Q: What surface does this minibinder cover? The target is a tail fiber assembly protein from Enterobacterales, and the binder has 92 residues.

Target sequence: MKLTDENKRKPVITLHSIMEGSSSITQVFYDEDGDWQFFDSEIISETDYMVVGVNQIISVDNSLLFLPDMSLGEKVQRTSKSGGWEKF

Starting binder: MELTREIVQLLIDIIKDAIRELKRNKELSERDIREEAKEEFERREDEIVDALSEYRGDMSPEELQSILDSLKDIVQDVAVGFYLFKKDEEEE

Folding the sequences together gives this model.
């Protein structure tokens, strides 16, 4: 599944800090149910979660246009904003 | 507090299960959504406790209860967000 092929209003999970621009996306999950998750670390604060639409998460990070085609249960990460996405 | 990937996925699974139960009722308030998410969290609380114990086996009962209360609030907030998006997708 390509993120850009999803319904623009499909809900995804991310963080307030990512949406505010104070943090950047370094991990992307396409879980076994076909839902997307966007996080900035392997360990996440319990007070930071939020739900946005696919169009909203792409609008705050255009590098998501370069995400690979992801199968159910796949996850990718990068070391920096300019780094490529690596499956892990 | 820090959460492992296993715990994060358990929370998301709880949220999805709550939303699945709610889809049988189309006229629901935010309070109804929160109550279902809270109940689903409580049904699966032992899974959360087990995962937390493997990650941080030295927590006091007070620390554990504080974490569980916080996670329960998060699950409710996120469930409301998911329900509202799913409801919008179903209206045509």
């Amino acid at each position: 599944m390509k993120l850009t092929d999803e319904n623009k209003r499909k809900p995804v999970i991310t963080l307030h800090s990512i949406m505010e621009g104070s943090s950047s996306i370094t991990q992307v999950f396409y879980d076994e149910d076909g839902d997307w998750q966007f996080f900035d670390s392997e360990i996440i604060s319990e007070t930071d979660y939020m739900v946005v639409g696919v169009n909203q998460i792409i609008s705050v990070d255009n590098s998501l246009l370069f995400l690979p085609d992801m199968s159910l249960g796949e996850k990718v990460q990068r070391t920096s904003k300019s780094g490529g996405w690596e499956k892990f | 507090m820090e959460l492992t990937r296993e715990i994060v996925q358990l929370l998301i699974d709880i949220i999805k299960d709550a939303i699945r139960e709610l889809k049988r009722n189309k006229e629901l308030s935010e309070r109804d959504i929160r109550e279902e998410a809270k109940e689903e969290f409580e049904r699966r609380e032992d899974e959360i406790v087990d995962a937390l114990s493997e990650y941080r086996g030295d927590m006091s009962p007070e620390e554990l209860q504080s974490i569980l209360d916080s996670l329960k609030d998060i699950v409710q907030d996120v469930a409301v967000g998911f329900y509202l998006f799913k409801k919008d997708e179903e209206e045509e």

A: It covers strands bearing hydrophobic and aromatic side chains, including target I13, F39, Y49 and V51, bordered by acidic residues. The binder meets them with its N-terminal loop and helices 1 and 3. All structures and outcomes here come from comparing computed predictions, with nothing measured.

Q: Binder I12 rests on target I13 and Q37, and binder F82 on target P11, I13 and V51. Say we engineer in I12L/F82K. Gain, loss, or no real change?

A: A large predicted loss, with no reliable pose. Putting a charge on a hydrophobic patch is a plausible cause, though this variant cannot separate the mutations. The starting design remains the incumbent, the best so far.

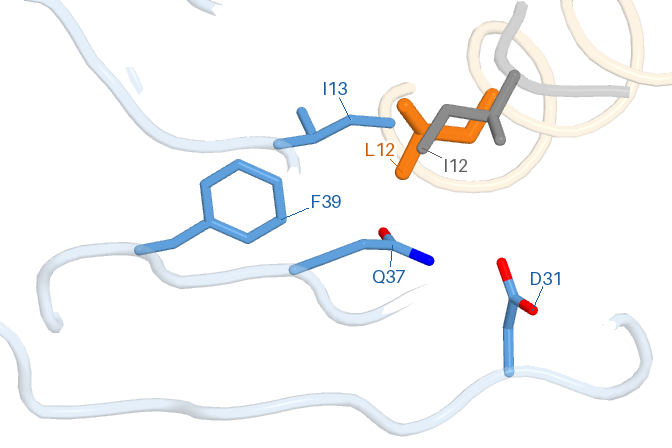
I12L near target I13, D31, Q37 and F39, with the old side chain gray, the new one orange and target residues blue. In every panel, a dashed line is a polar contact in that particular model; the text goes by what most predictions agree on, which may be fewer bonds.

Q: In the binder's opening loop, E2 touches target I43. Would an E2L variant lose grip?

A: No, its predicted grip stays about the same. Leucine also touches I43, which apparently accepts either side chain. Binder K86 gains a salt bridge to target D35, but the incumbent stays.

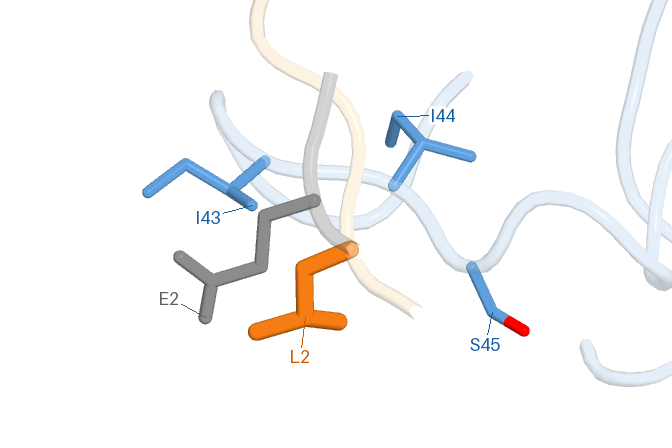
E2L beside target I43, I44 and S45.

Q: Binder Q9 hydrogen-bonds to target Q37, while D88 in helix 3 has no steady partner. Does Q9E/D88G reduce affinity?

A: No, predicted affinity is much as it was, and neither mutation is kept. Neither new residue holds a contact, while binder V78 reaches target I13. The lost hydrogen bond seems dispensable here.

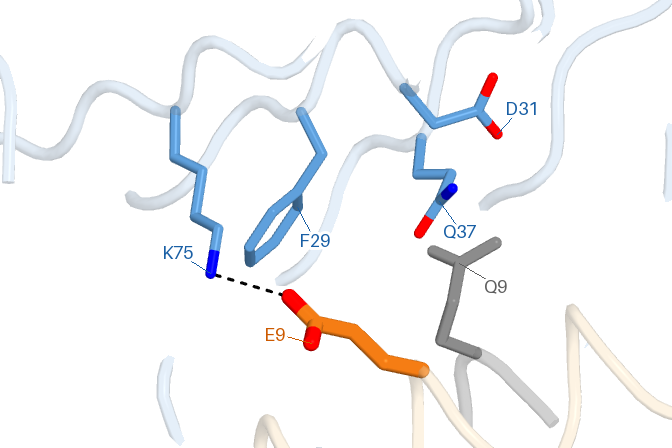
Q9E with target F29, D31, Q37 and K75.

Q: V8 in helix 1 sits against target F39 and Y49. Does V8I improve recognition?

A: No, modelled recognition is essentially unaffected. Isoleucine keeps both rings and adds target I44, so extra bulk alone appears to offer little.

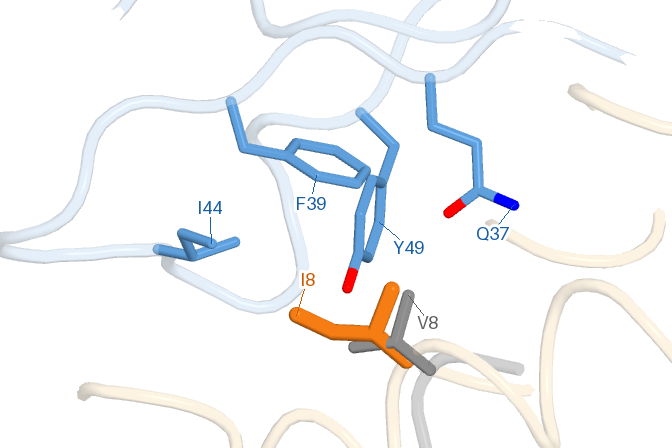
V8I among target Q37, F39, I44 and Y49.

Q: I'm tempted to drop F82K alone from the panel, since it replaces the ring on target P11, I13 and V51. Would I miss a better binder?

A: No, drop it; predicted binding declines and the pose becomes uncertain. Lysine probably suits that nonpolar patch poorly. The loss is smaller than with I12L/F82K, suggesting that I12L adds harm in that pair.

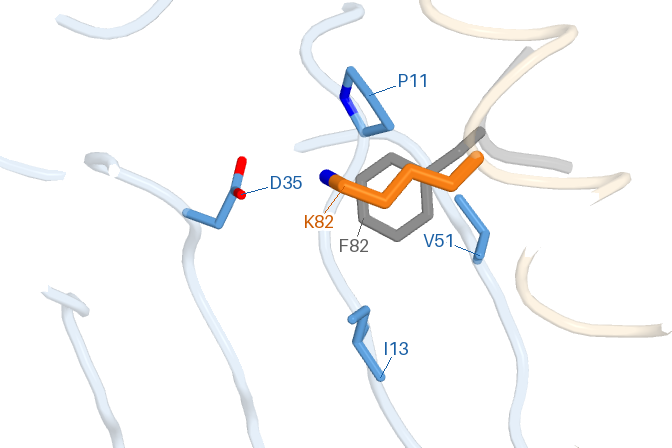
F82K facing target P11, I13, D35 and V51.

Q: Binder L3 makes a backbone hydrogen bond with target I44 and leans on target E46 and Y49. Estimate whether L3F improves, impairs or maintains binding.

A: It is predicted to maintain it. Phenylalanine keeps the backbone bond and E46 but leaves Y49. Binder V78 picks up Y49, and binder I74 leaves E46. The backbone pairing may matter more than the exact side chain.

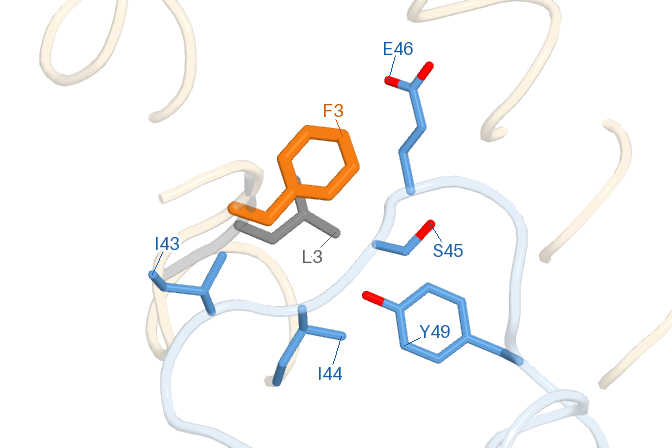
L3F alongside target I44, E46 and Y49.

Q: Say we try L3Y/R5K/K16F/I74G. Besides L3's contacts, binder R5 engages target F29 and Q37, binder K16 forms salt bridges with target D31, D33 and D35, and binder I74 touches target E46. Gain, loss, or neither?

A: A predicted loss, without a dependable pose. Removing lysine from three aspartates could hurt, as could glycine in a helix, but no single mutation can be blamed.

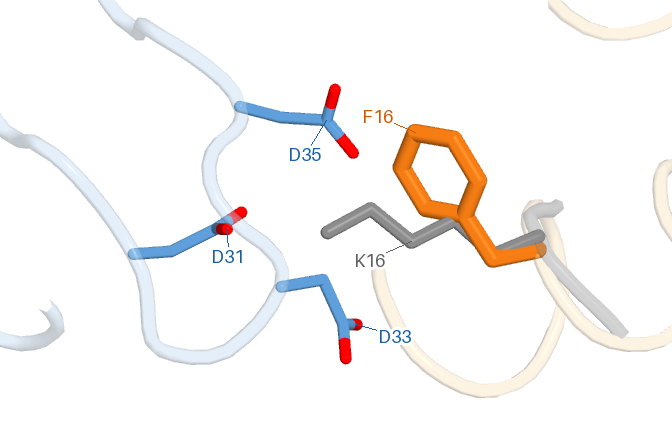
K16F near target D31, D33 and D35, with the variant overlaid on the earlier design's pose.

Q: Would I74Q, replacing that isoleucine against target E46, loosen the grip?

A: No, the computed grip is about the same, so the start is still the incumbent. Glutamine hydrogen-bonds to the E46 backbone and touches target T47 and Y49, and binder V78 also meets Y49. This edge seems to tolerate a polar residue.

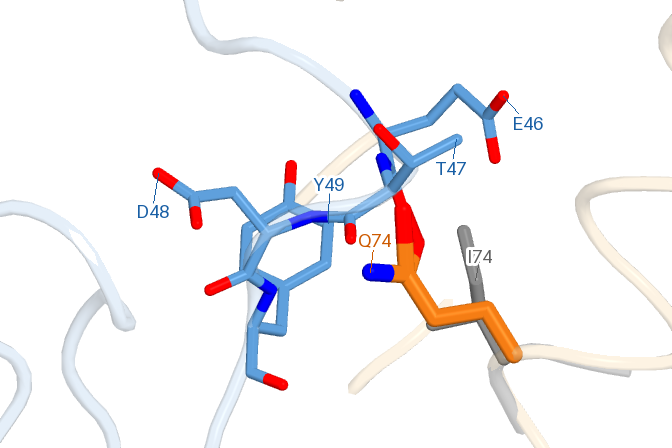
I74Q by target E46, T47, D48 and Y49.

Q: Back to the binder's valine on target F39 and Y49: does V8T reduce affinity?

A: No, it raises predicted affinity and becomes the incumbent. Threonine has nearly valine's shape and keeps both aromatic contacts, while adding a hydrogen bond to Y49. Since isoleucine brings no benefit, the hydroxyl is the likely reason.

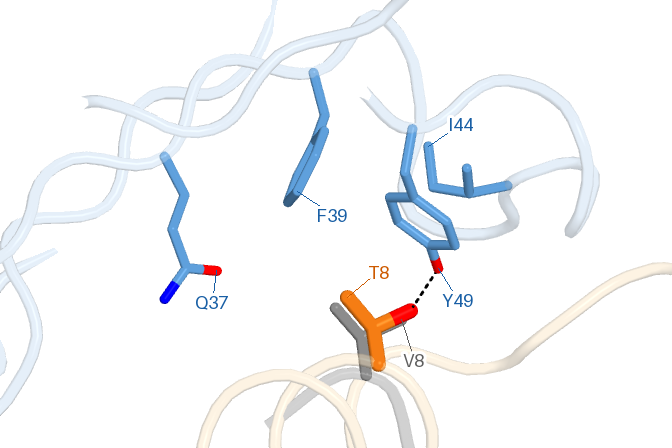
V8T among target Q37, F39, I44 and Y49.

Q: R43 in binder helix 2 has no lasting target contact. Does R43L improve recognition?

A: No, predicted recognition is about the same, and it is not kept. Leucine makes no lasting contact either. Binder D13 no longer sits near the like-charged target D33, to no evident benefit.

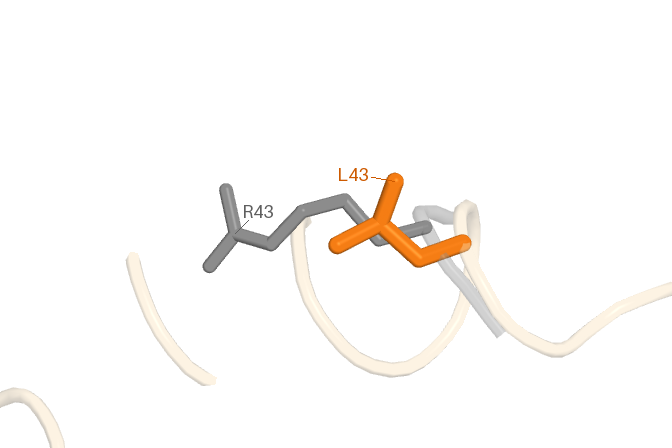
R43L, with no target residue near enough to draw.

Q: K16Y/S70R replaces the lysine at the target's three aspartates and a helix 3 serine hydrogen-bonded to target E46. Would skipping it mean missing a better binder?

A: No, predicted binding declines. Tyrosine touches target I13 and D35 and bonds to Q37, which binder R5 and Q9 cease to do. Arginine forms a salt bridge with E46. These additions probably fail to repay the lost lysine bridges, although neither mutation is isolated.

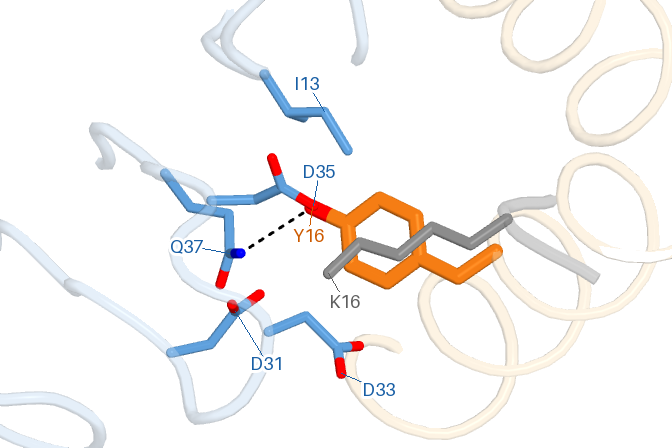
K16Y with target I13, D31, D33, D35 and Q37.

Q: Late in helix 3, the incumbent's E89 lies against target N7 and K10. Does E89A improve, impair or maintain binding?

A: It likely improves it, according to the prediction, and is carried forward. Alanine touches target R9 and its backbone bonds to N7, while binder F82 gains target D35. A small, helix-friendly residue may let this end settle better.

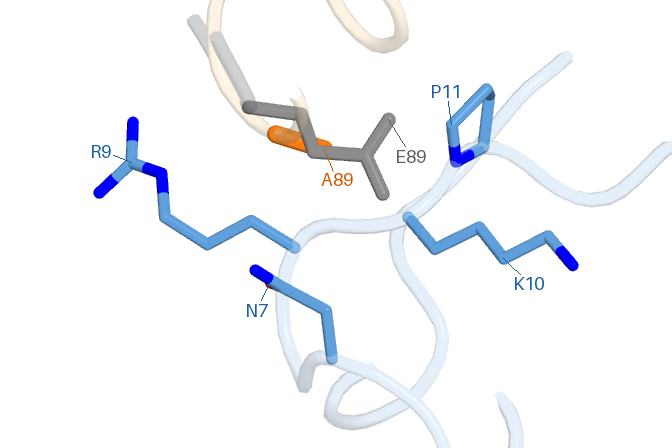
E89A near target N7, R9, K10 and P11.

Q: Say we introduce I12M, where isoleucine meets target I13 and Q37. Gain, loss, or no real change?

A: A predicted loss. Methionine keeps both and adds target Y49, but hydrogen bonds from binder R5 to target Q37 and binder A89 to target N7 disappear. The longer chain may shift the fit unfavorably in this incumbent.

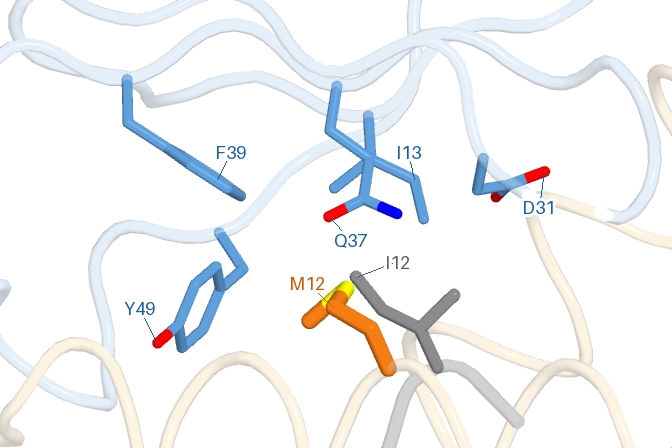
I12M amid target I13, Q37, F39 and Y49.

Q: Binder R5 engages target F29, Q37 and the E42 backbone. Binder L71 grazes target E46, binder I74 rests on it, and binder A89 meets target N7 and R9. Would R5K/L71A/I74V/A89S lose grip?

A: Yes, its modelled grip loosens. Lysine loses the Q37 bond, alanine still grazes E46, valine shifts to target T47 and Y49, and serine only skims its neighbors. Binder S70 also loses its hydrogen bond to E46. Several small losses may add up.

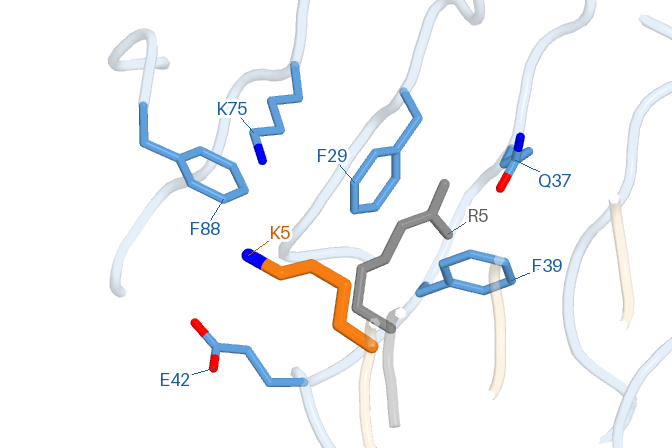
R5K with target F29, Q37, E42 and F88.

Q: Binder I48, in helix 2, has no steady target contact, and G81, in helix 3, just brushes target V51. Does I48V/G81A reduce affinity?

A: No, predicted affinity rises, and both join the incumbent. Alanine sits against V51, while valine stays out of contact. The added methyl plausibly fills a gap and steadies the helix, but I48V may contribute. Binder A89 loses its bond to target N7, so that bond appears inessential.

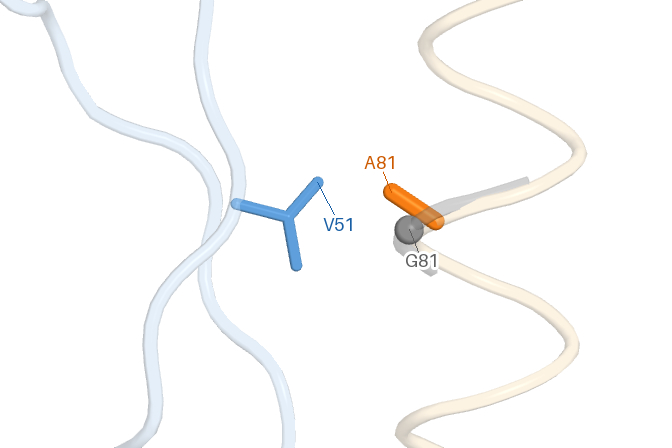
G81A opposite target V51.

Q: Binder I74 touches target E46, and binder F85 spans target P11, V51, V52 and G53. Does I74Y/F85I improve recognition?

A: No, predicted recognition worsens. Tyrosine moves to target T47 and Y49, bonding to the latter's backbone, and isoleucine reaches only P11 and V51. Binder L71 and F82 lose target E46 and D35, respectively. Helix 3 may sit less well, through either mutation.

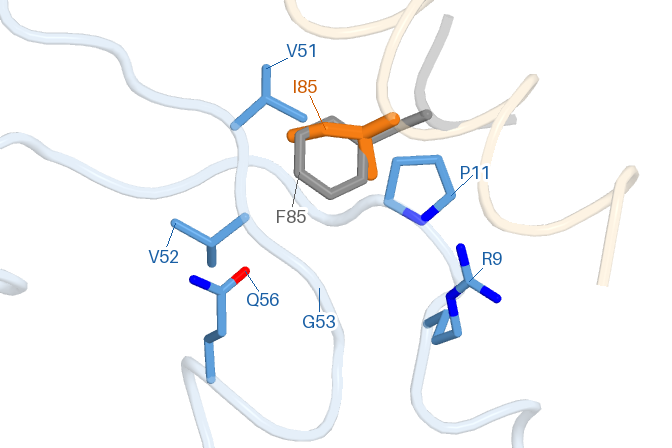
F85I over target P11, V51, V52 and G53.

Q: I'm tempted to drop T4N, which replaces a loop threonine resting on target I43. Would I miss a better binder?

A: Yes, keep it; it is predicted to bind better and becomes the incumbent. Asparagine only grazes target E42 and I43, so the contacts don't explain the gain.

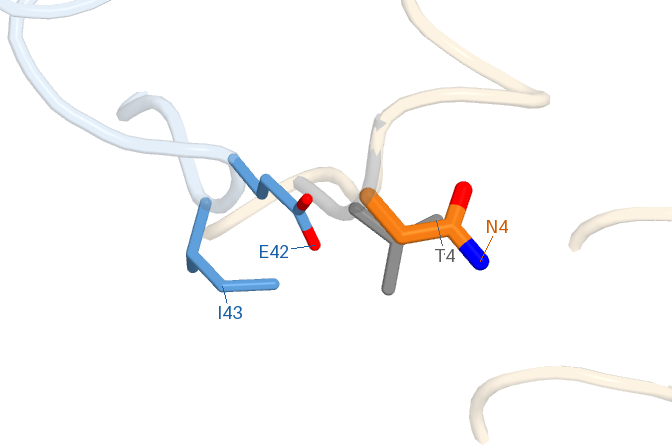
T4N next to target E42 and I43.

Q: Binder L3 still pairs with the target I44 backbone, and the binder's terminal E92 forms a salt bridge with target R9. What is your estimate for L3P/E92N?

A: It is expected to impair binding. Proline has no steady contact, and asparagine touches R9 without the bridge. Binder M1, E2 and R5 also lose contacts, despite new ones elsewhere, such as binder R56 with target E46. Proline lacks a backbone NH and probably disrupts the loop's pairing, though it is not tested alone.

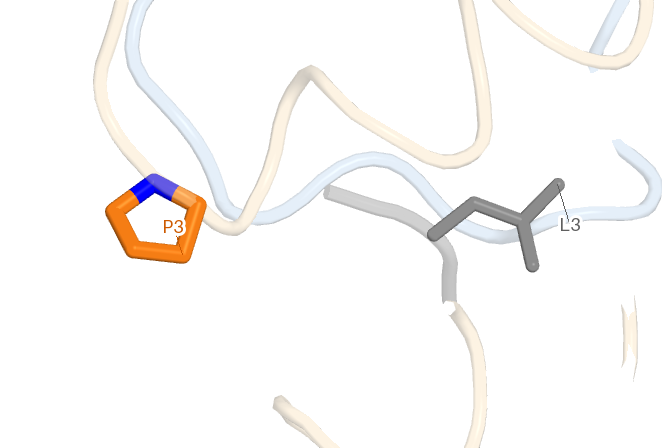
L3P with the old binder overlaid on the new pose and no target residue near enough to draw.

Q: Say we combine E2L/I12M/F85I/E92N. The old residues contact, in order, target I43, the I13/Q37 pair, the patch around V51, and R9. Gain, loss, or no real change?

A: A predicted gain, and all four are kept. On the target, leucine adds S45, methionine adds Y49, isoleucine retains P11 and V51, and asparagine still touches R9. Binder R5 trades its bond to target Q37 for a salt bridge with target E42 and contact with target F88, which may help. Each mutation appears earlier in a neutral or losing variant, so their effects seem to depend on context.

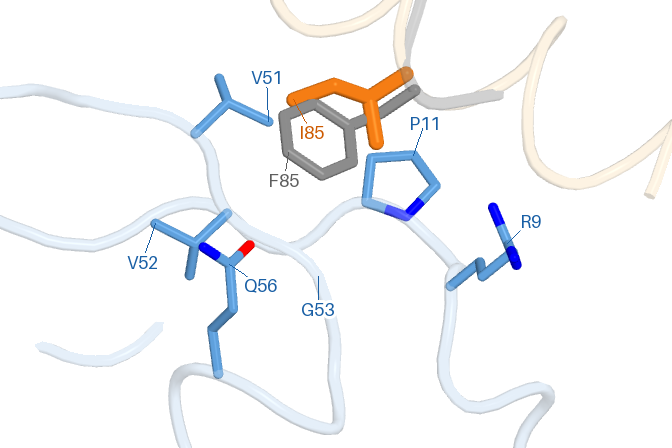
F85I with target R9, P11, V51, V52 and G53.

Q: Which design comes out best overall?

A: This incumbent, carrying E2L/T4N/V8T/I12M/I48V/G81A/F85I/E89A/E92N. It is predicted to bind far better than the start, with a confidently modelled interface.

Final binder: MLLNREITQLLMDIIKDAIRELKRNKELSERDIREEAKEEFERREDEVVDALSEYRGDMSPEELQSILDSLKDIVQDVAVAFYLIKKDAEEN

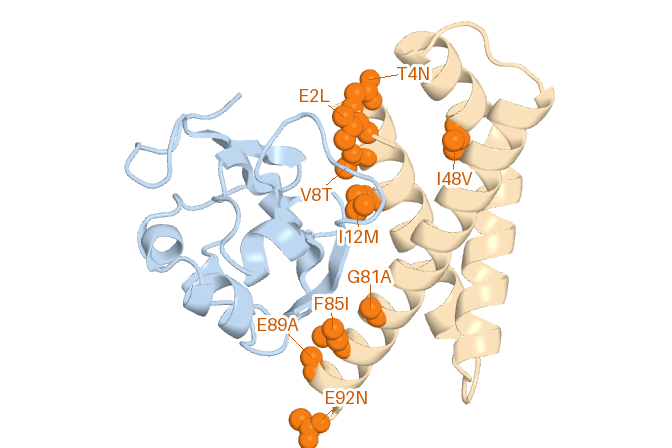
The final complex, with the target pale blue, the binder pale orange and side chains that differ from the start as orange spheres.

Q: So what does this target want from a binder?

A: The predictions favor a nonpolar helix 3 face over target P11, I13 and V51, with phenylalanine at binder position 82, alanine at 81 and a hydrophobic residue at 85. Alanine is also preferred to glutamate at 89.

On helix 1, they favor threonine at 8 to bond with target Y49, arginine at 5 by target F29 and E42, and lysine at 16 facing the aspartates. Position 12 takes isoleucine or, in suitable company, methionine. The opening loop does best with its backbone paired to target I44 and E46.

They argue against lysine at binder position 82 and, less certainly because those mutations come in combinations, against proline at 3 or an aromatic residue at 16. Extra contacts alone do not reliably improve predicted binding.